Designing a minibinder for a bacterial DUF1801 domain-containing protein

This site on a bacterial DUF1801 domain-containing protein mixes tyrosines and other greasy side chains with arginines, lysine and exposed backbone. A binder must cover the former without stranding the polar groups away from water. Every structure and outcome here is computed, and none comes from a laboratory measurement.

Target: MSPAPQPHIPEVEAWFATTGDREPDLRAVDALIREHAPHLRPAMSGDMIGYGLIDYRPRSAKETRQLPILSLANQKRHMSLYACAVIDGEYVAELYADRLGSVSCGKSCIRFTRADRLDQAGLAEMLATIDERYARGDTLYG

Starting 63-residue binder: MNPGSKKAHIDLLYYQSYLFDLYKKGLVPKGTKAYRIMLKKYERVERLMKKYHDYPDEFFDLN

This is the structural model for those sequences.
Amino acid sequence: MSPAPQPHIPEVEAWFATTGDREPDLRAVDALIREHAPHLRPAMSGDMIGYGLIDYRPRSAKETRQLPILSLANQKRHMSLYACAVIDGEYVAELYADRLGSVSCGKSCIRFTRADRLDQAGLAEMLATIDERYARGDTLYG
Amino acid sequence: MNPGSKKAHIDLLYYQSYLFDLYKKGLVPKGTKAYRIMLKKYERVERLMKKYHDYPDEFFDLN
């Protein structure tokens, strides 16, 4: 039996409060992320929940910013899980696209209308793969 | 920017984050030229980001 997920920080809890009828679906996906990718710590990133923040500064910029490896978004026509993780030159989301369920999967964006349309086993494997690489310090962007 | 350049993807995420902060924090007053420039830059970042999120048949030419 898995332990219950820990409560989120107030900012993330406030974000869930803005999601209306989609809150149960977004919380279900968040719970899967926290269970299967525990090293990807959650924090607000723009208007999305970001998981696994990395420090990054483009050569052309003066400031370092924290950017998420995963982002959970509530959008007008669907919910999205963005995964910018790259392993061996390929987006991990593309590698798992056939195993993610009845959802719309682009290169690095998994779009879904209900959490129960996601294949939990396939999603869990994708999340664990990203988490393992993140935890050992692998570069996960291009 | 080359299609398929995944390094460019994280650069775009950086600038999206930066532009969102300017907008969210109200650091650029509405009705100014600077505000319109900020929105145009954000629109450009969103357009470029699509090739990293969407299927390959959506594609923007960059100068």
């Amino acid at each position: 039996m898995s332990p219950a997920p820990q409560p989120h920080i107030p900012e993330v809890e406030a974000w869930f409060a803005t999601t209306g009828d989609r809150e149960p679906d977004l919380r279900a996906v968040d719970a899967l992320i926290r269970e299967h990718a525990p090293h990807l710590r959650p924090a607000m990133s723009g208007d999305m929940i970001g998981y696994g923040l990395i420090d990054y500064r483009p050569r052309s910029a003066k400031e370092t910013r924290q950017l998420p490896i995963l982002s959970l978004a509530n959008q007008k026509r669907h919910m999205s899980l963005y995964a910018c993780a790259v392993i061996d030159g390929e987006y991990v989301a593309e590698l798992y696209a056939d195993r993610l369920g009845s959802v719309s999967c682009g290169k690095s964006c998994i779009r879904f209308t209900r959490a129960d349309r996601l294949d939990q086993a396939g999603l869990a494997e994708m999340l664990a793969t990203i988490d393992e690489r993140y935890a050992r310090g692998d570069t996960l962007y291009g | 920017m080359n299609p398929g350049s995944k390094k460019a993807h994280i650069d775009l995420l950086y600038y999206q984050s930066y532009l969102f902060d300017l907008y969210k924090k109200g650091l650029v007053p509405k009705g100014t030229k600077a505000y319109r420039i900020m929105l145009k830059k954000y629109e450009r970042v969103e357009r470029l980001m699509k090739k990293y999120h969407d299927y390959p048949d959506e594609f923007f030419d960059l100068n």

Replacements are always in the binder, and each round alters the current lead, initially this starting design.

Is binding worse or better with Tyr15Asp, Lys51Tyr and Tyr55Ile? Prediction: worse, so the lead stays. In the first helix, Asp15 loses tyrosine's contact with target Pro58 and hydrogen bond to Ser60. Tyr51, in the second helix, still bonds to target Lys107, and loop residue Ile55 reaches target Cys109, apparently without compensating.

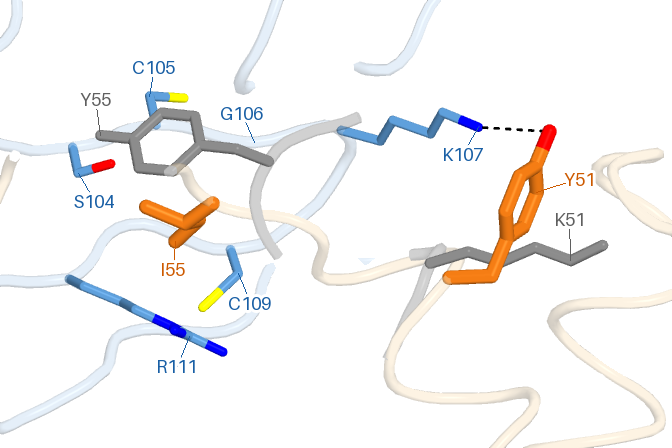
Tyr55Ile and Lys51Tyr near target Lys107 and Cys109, with the old binder overlaid on the new pose, old side chains gray, new ones orange and target residues blue. In every panel, a dashed line is a polar contact in that particular model; the text counts only contacts that most of the models share.

Do Ile10Met, His53Gln and Asp54Phe reduce affinity? Prediction: no, it seems steady, and the lead is unchanged. Met10 trades target Leu67 for Cys84, staying in greasy surroundings. Gln53 leaves target Tyr82 and Cys109 for Lys107, while Phe54 gives up a salt bridge to target Arg111 and meets Tyr91. These exchanges may cancel.

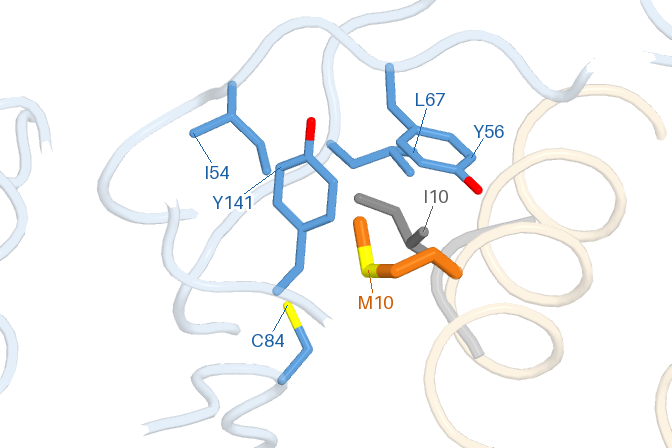
Ile10Met among target Tyr56, Leu67, Cys84 and Tyr141.

Do Tyr18Leu and Pro56Arg make a gain-of-binding variant? Prediction: no, binding is neutral, and neither is kept. Leu18 rests against target Arg65 as tyrosine did, suggesting that a ring is optional there. In the binder's loop, Arg56 reaches target Met48, but the Asp54 salt bridge disappears.

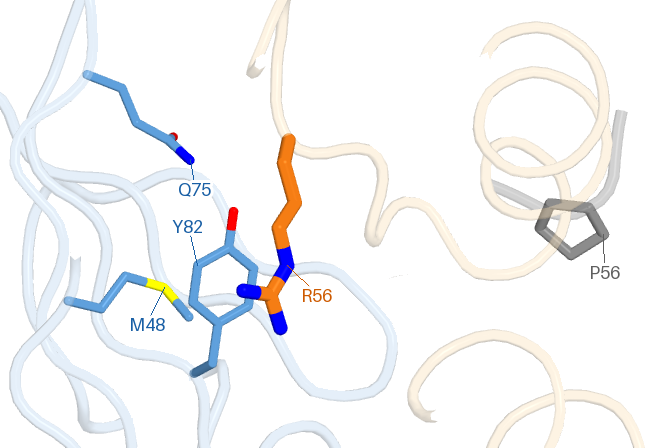
Pro56Arg near target Met48, Gln75 and Tyr82, with the old binder overlaid on the new pose.

Is the binder worse than the current lead after Leu13His, Tyr14Gln and Asp54Glu? Prediction: yes, far worse, and all are discarded. The variant cannot be placed reliably. In the lead, Leu13 touches target Cys84, and Tyr14 lies against target Tyr56, Pro58 and Arg65 while bonding to the Glu63 backbone. Making both helix positions more polar plausibly undermines this packing.

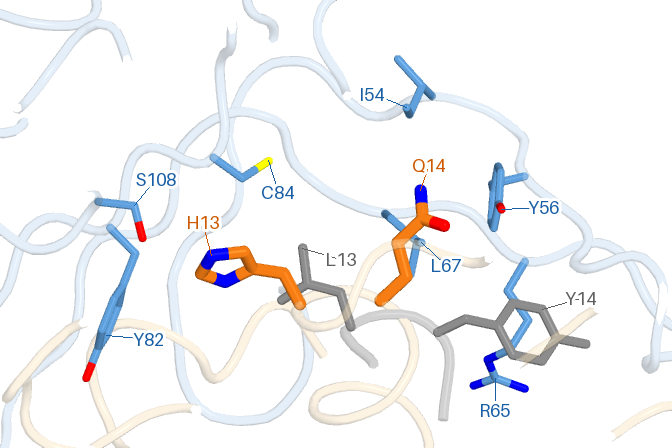
Tyr14Gln and Leu13His, overlaid on the earlier pose, near target Tyr56, Arg65 and Cys84.

How do Asp21Trp, Lys51Phe and Tyr55Phe alter the interaction? Prediction: it is greatly diminished, and the lead stands. No trustworthy pose emerges. Tryptophan cannot reproduce Asp21's salt bridge to target Arg65, which is one possible cause, though the other replacements may contribute.

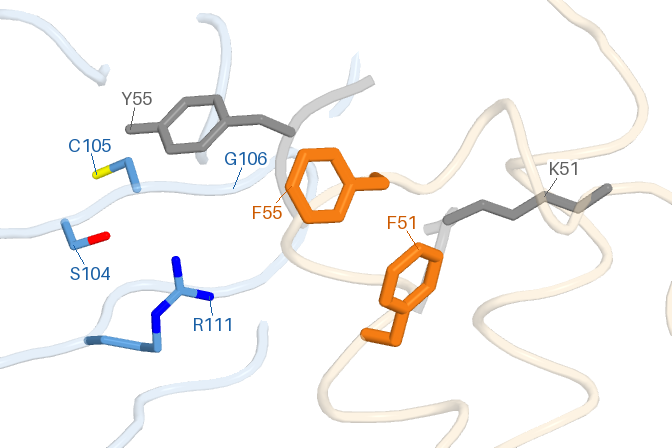
Tyr55Phe and Lys51Phe near target Cys105, Gly106 and Arg111.

Is binding worse or better with His9Asp, Ser17Trp and Phe20Ser? Prediction: neither, so none is adopted. Along the first helix, Asp9 preserves histidine's hydrogen bond to target Tyr91. Trp17 exchanges bonds to target Arg65 for contact with Ser45 and Leu67, perhaps offsetting Ser20's departure from target Gly46 and Asp47.

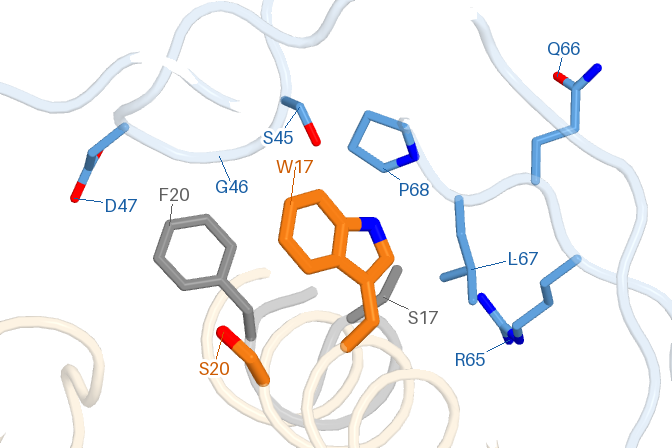
Ser17Trp and Phe20Ser near target Ser45, Gly46, Asp47, Arg65 and Leu67.

Do Lys6Tyr and Tyr55Leu reduce affinity? Prediction: no, it seems to increase, and this becomes the current lead. Early in the first helix, Lys6 lay along target Val86 and Gly89 through Tyr91. Tyr6 instead nestles among target Cys84, Val86, Tyr91 and Leu140 through Gly142, hydrogen bonding to the backbones of Cys84 and Leu140. A ring with a polar tip suits such a mixed pocket. Leu55 only grazes target Ser108, while Asp54 shifts from target Arg111 to Lys107. Tyr6 is the likelier contributor, although it is not tested alone.

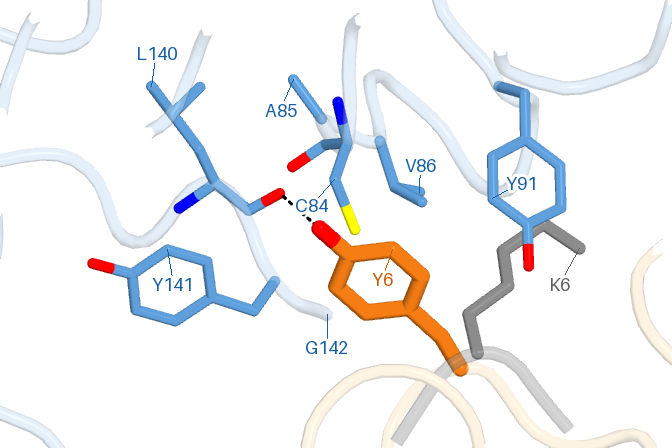
Lys6Tyr among target Cys84, Val86, Tyr91, Leu140 and Tyr141.

Do Tyr15Thr, Phe20Leu and Phe59Tyr make a gain-of-binding variant? Prediction: no, it loses much binding and is dropped. Each position loses steady contact: 15 with target Pro58 and Ser60, 20 with Gly46 and Asp47, and 59 with Met48 and Tyr82. The smaller helix residues may fall short, and the added hydroxyl in the loop may suit its greasy patch poorly.

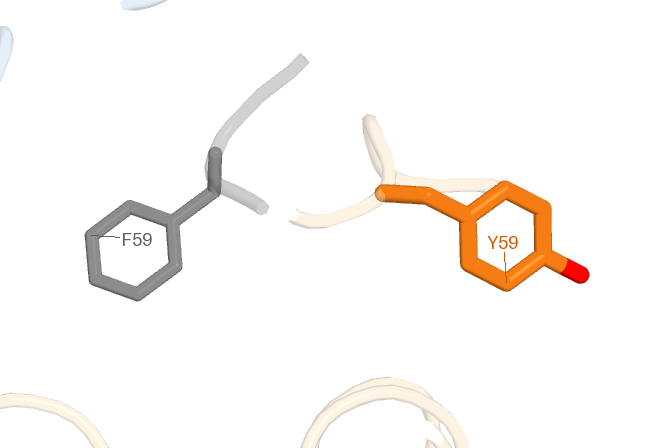
Phe59Tyr, with the old binder overlaid on the new pose and no target residue near enough to draw.

Is the binder worse than the current lead after Tyr6Lys and Asp54Glu? Prediction: yes, and the lead stays. Lys6 returns to its former contacts, abandoning the bonds to target Cys84 and Leu140. Glu54 keeps aspartate's bond to the target Lys107 backbone, so losing the tyrosine seems the likelier cause.

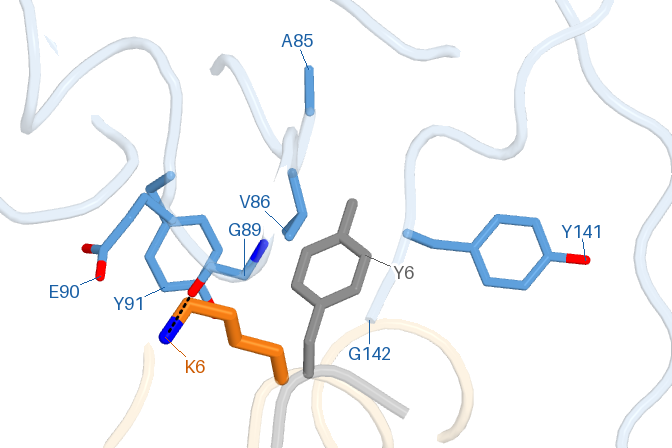
Tyr6Lys near target Val86, Gly89, Glu90 and Tyr91.

How do Tyr6Pro and Tyr15Asn alter the interaction? Prediction: it is diminished, and both are set aside. Proline, compact and unable to donate a hydrogen bond, touches only target Gly142. Asn15 loses target Pro58 and Ser60. Losing either ring could explain the decline.

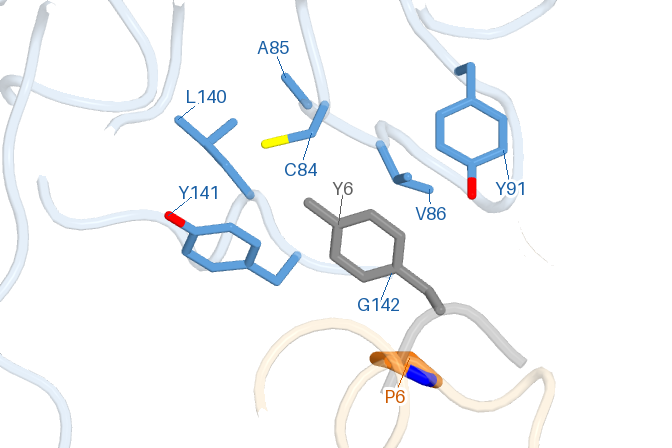
Tyr6Pro near target Cys84, Tyr91, Tyr141 and Gly142.

Is binding worse or better with Tyr6Lys, Ile10Val and Asp54Glu? Prediction: worse, leaving the lead in place. Lys6 again misses tyrosine's backbone bonds, and Glu54 again holds target Lys107. The shorter Val10 keeps target Tyr56 and Tyr141 but loses Cys84. The other two replacements already fare worse without valine, so it need not be at fault.

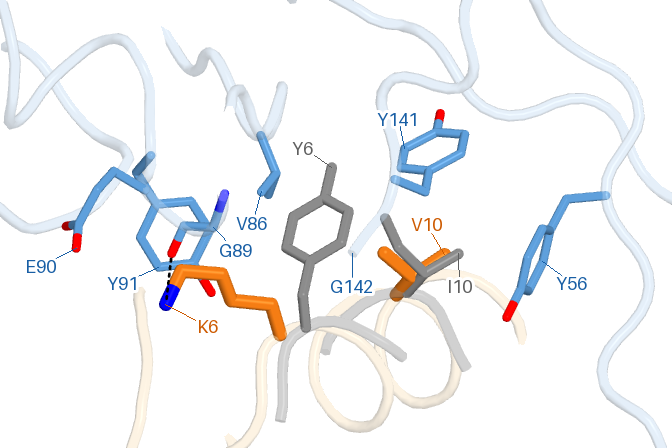
Tyr6Lys and Ile10Val near target Tyr56, Tyr91 and Tyr141.

Do Lys7Glu, Phe20Tyr and Asp54Gly reduce affinity? Prediction: no, it seems steady, and the lead is retained. Glu7, in the first helix, loses lysine's hydrogen bond to target Tyr56. Tyr20 still covers target Gly46, while Gly54 merely brushes target Lys107 and Cys109. The lost bonds seem dispensable, or perhaps His53's new bonds to target Tyr91 and Ser108 compensate.

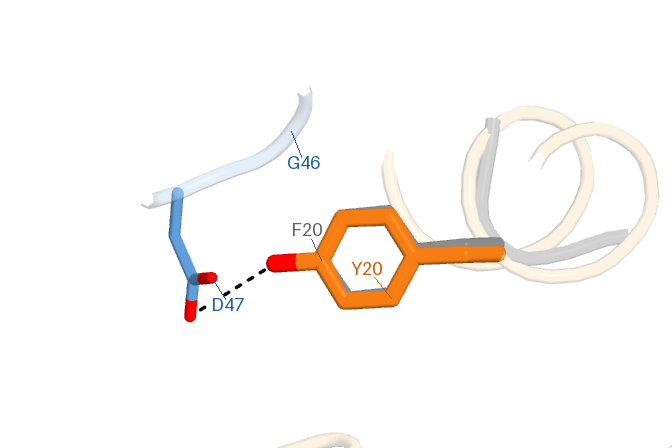
Phe20Tyr beside target Gly46 and Asp47.

Do Tyr6Glu and Lys24Asn make a gain-of-binding variant? Prediction: no, it loses a great deal and is rejected. Its placement is too uncertain to read contacts. Lys24 has no lasting target contact in the lead, so suspicion falls on Glu6, whose negative charge would suit greasy groups and backbone carbonyls poorly.

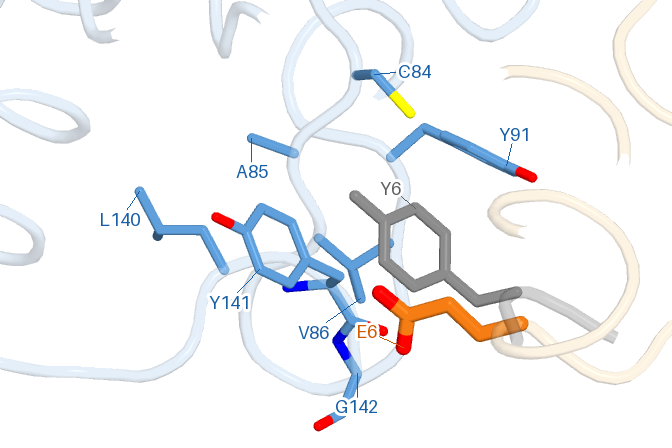
Tyr6Glu, overlaid on the earlier pose, near target Cys84, Val86, Tyr91 and Leu140.

Is the binder worse than the current lead after Lys7Met, Phe20Leu and Phe59Asp? Prediction: yes, far worse, and none carries forward. No dependable pose is found. Aspartate would put charge where Phe59 covers target Met48 and Tyr82. However, both variants that change Phe59 also carry Phe20Leu, so their effects cannot be separated.

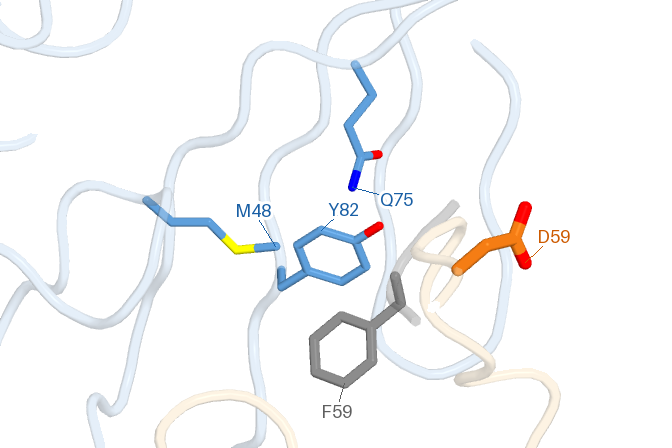
Phe59Asp, overlaid on the earlier pose, near target Met48, Gln75 and Tyr82.

How do Lys7Ile, Leu55Val and Glu58Leu alter the interaction? Prediction: it is diminished, so the lead holds. Ile7 cannot bond to target Tyr56. In the loop, Val55 gains target Tyr82 and Cys109, but Leu58 loses target His78 and the bond to Gln75. Tyr6 also slips from some of its packing, so the cost may be spread out.

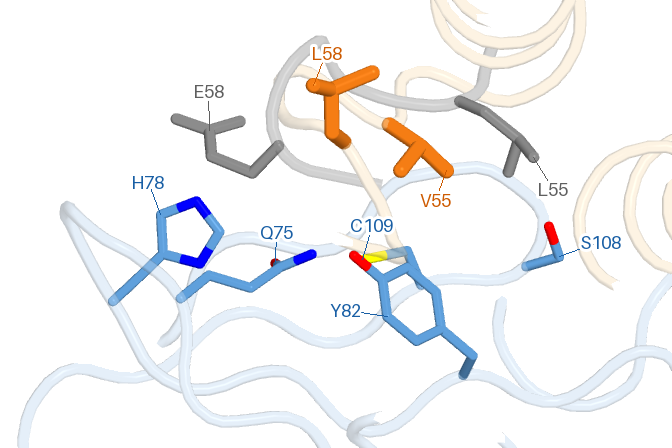
Glu58Leu and Leu55Val near target Gln75, His78, Tyr82 and Cys109.

Is binding worse or better with Lys7Glu, Ile10Val and Tyr15Trp? Prediction: better, and all three enter the lead. Glu7 swaps the bond to target Tyr56 for a salt bridge with Arg59. Val10 retains target Tyr56 and Tyr141, and Trp15 moves from target Pro58 and Ser60 onto Ala61. Binder Glu58 also pairs with target Arg77. Charge pairing and a broad ring may both help, but Glu7 and Val10 appear earlier without a gain, and no replacement earns sole credit.

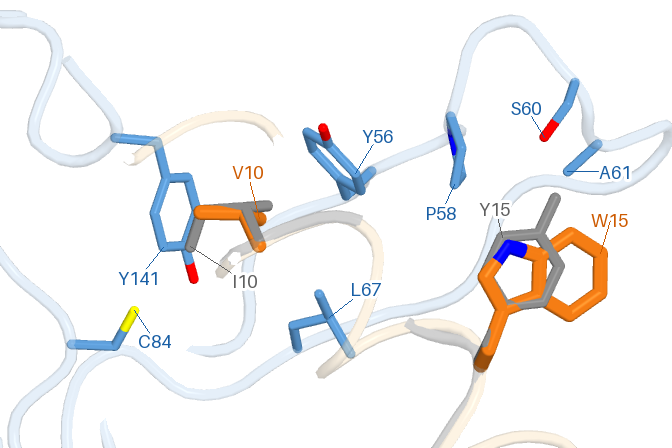
Ile10Val and Tyr15Trp near target Tyr56, Pro58, Ala61 and Tyr141.

The best design overall carries Lys6Tyr, Lys7Glu, Ile10Val, Tyr15Trp and Tyr55Leu. It has a confidently modelled interface and is predicted to bind far better than the start.

Final binder: MNPGSYEAHVDLLYWQSYLFDLYKKGLVPKGTKAYRIMLKKYERVERLMKKYHDLPDEFFDLN

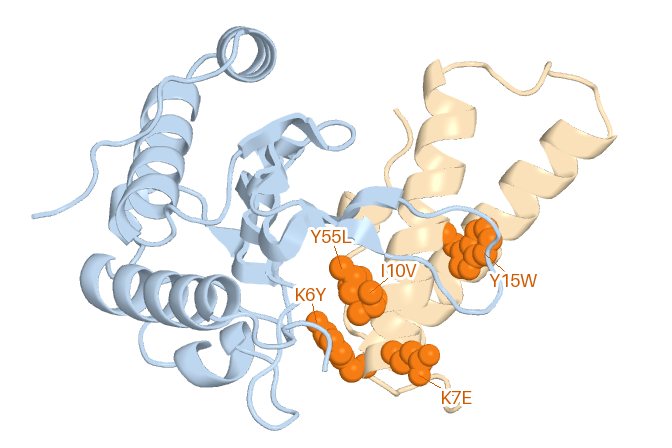
The final complex, with the target pale blue, the binder pale orange and side chains that differ from the start as orange spheres.

The predictions favor an interface carried by the binder's first helix and its late loop. Most clearly, they favor tyrosine at 6, where it can both pack and bond to target backbone, over lysine, proline or glutamate. They also favor nonpolar side chains at 10 and 13, tyrosine at 14, a large aromatic at 15 and phenylalanine at 59. Acids at 7, 21 and 58 pair with target Arg59, Arg65 and Arg77, while position 54 tolerates varied chemistry. Since replacements always come in groups, the warnings are inferences: avoid small polar residues at 15, leucine at 20, added polarity at 13, 14 or 59, and greasy replacements for the acids at 21 and 58.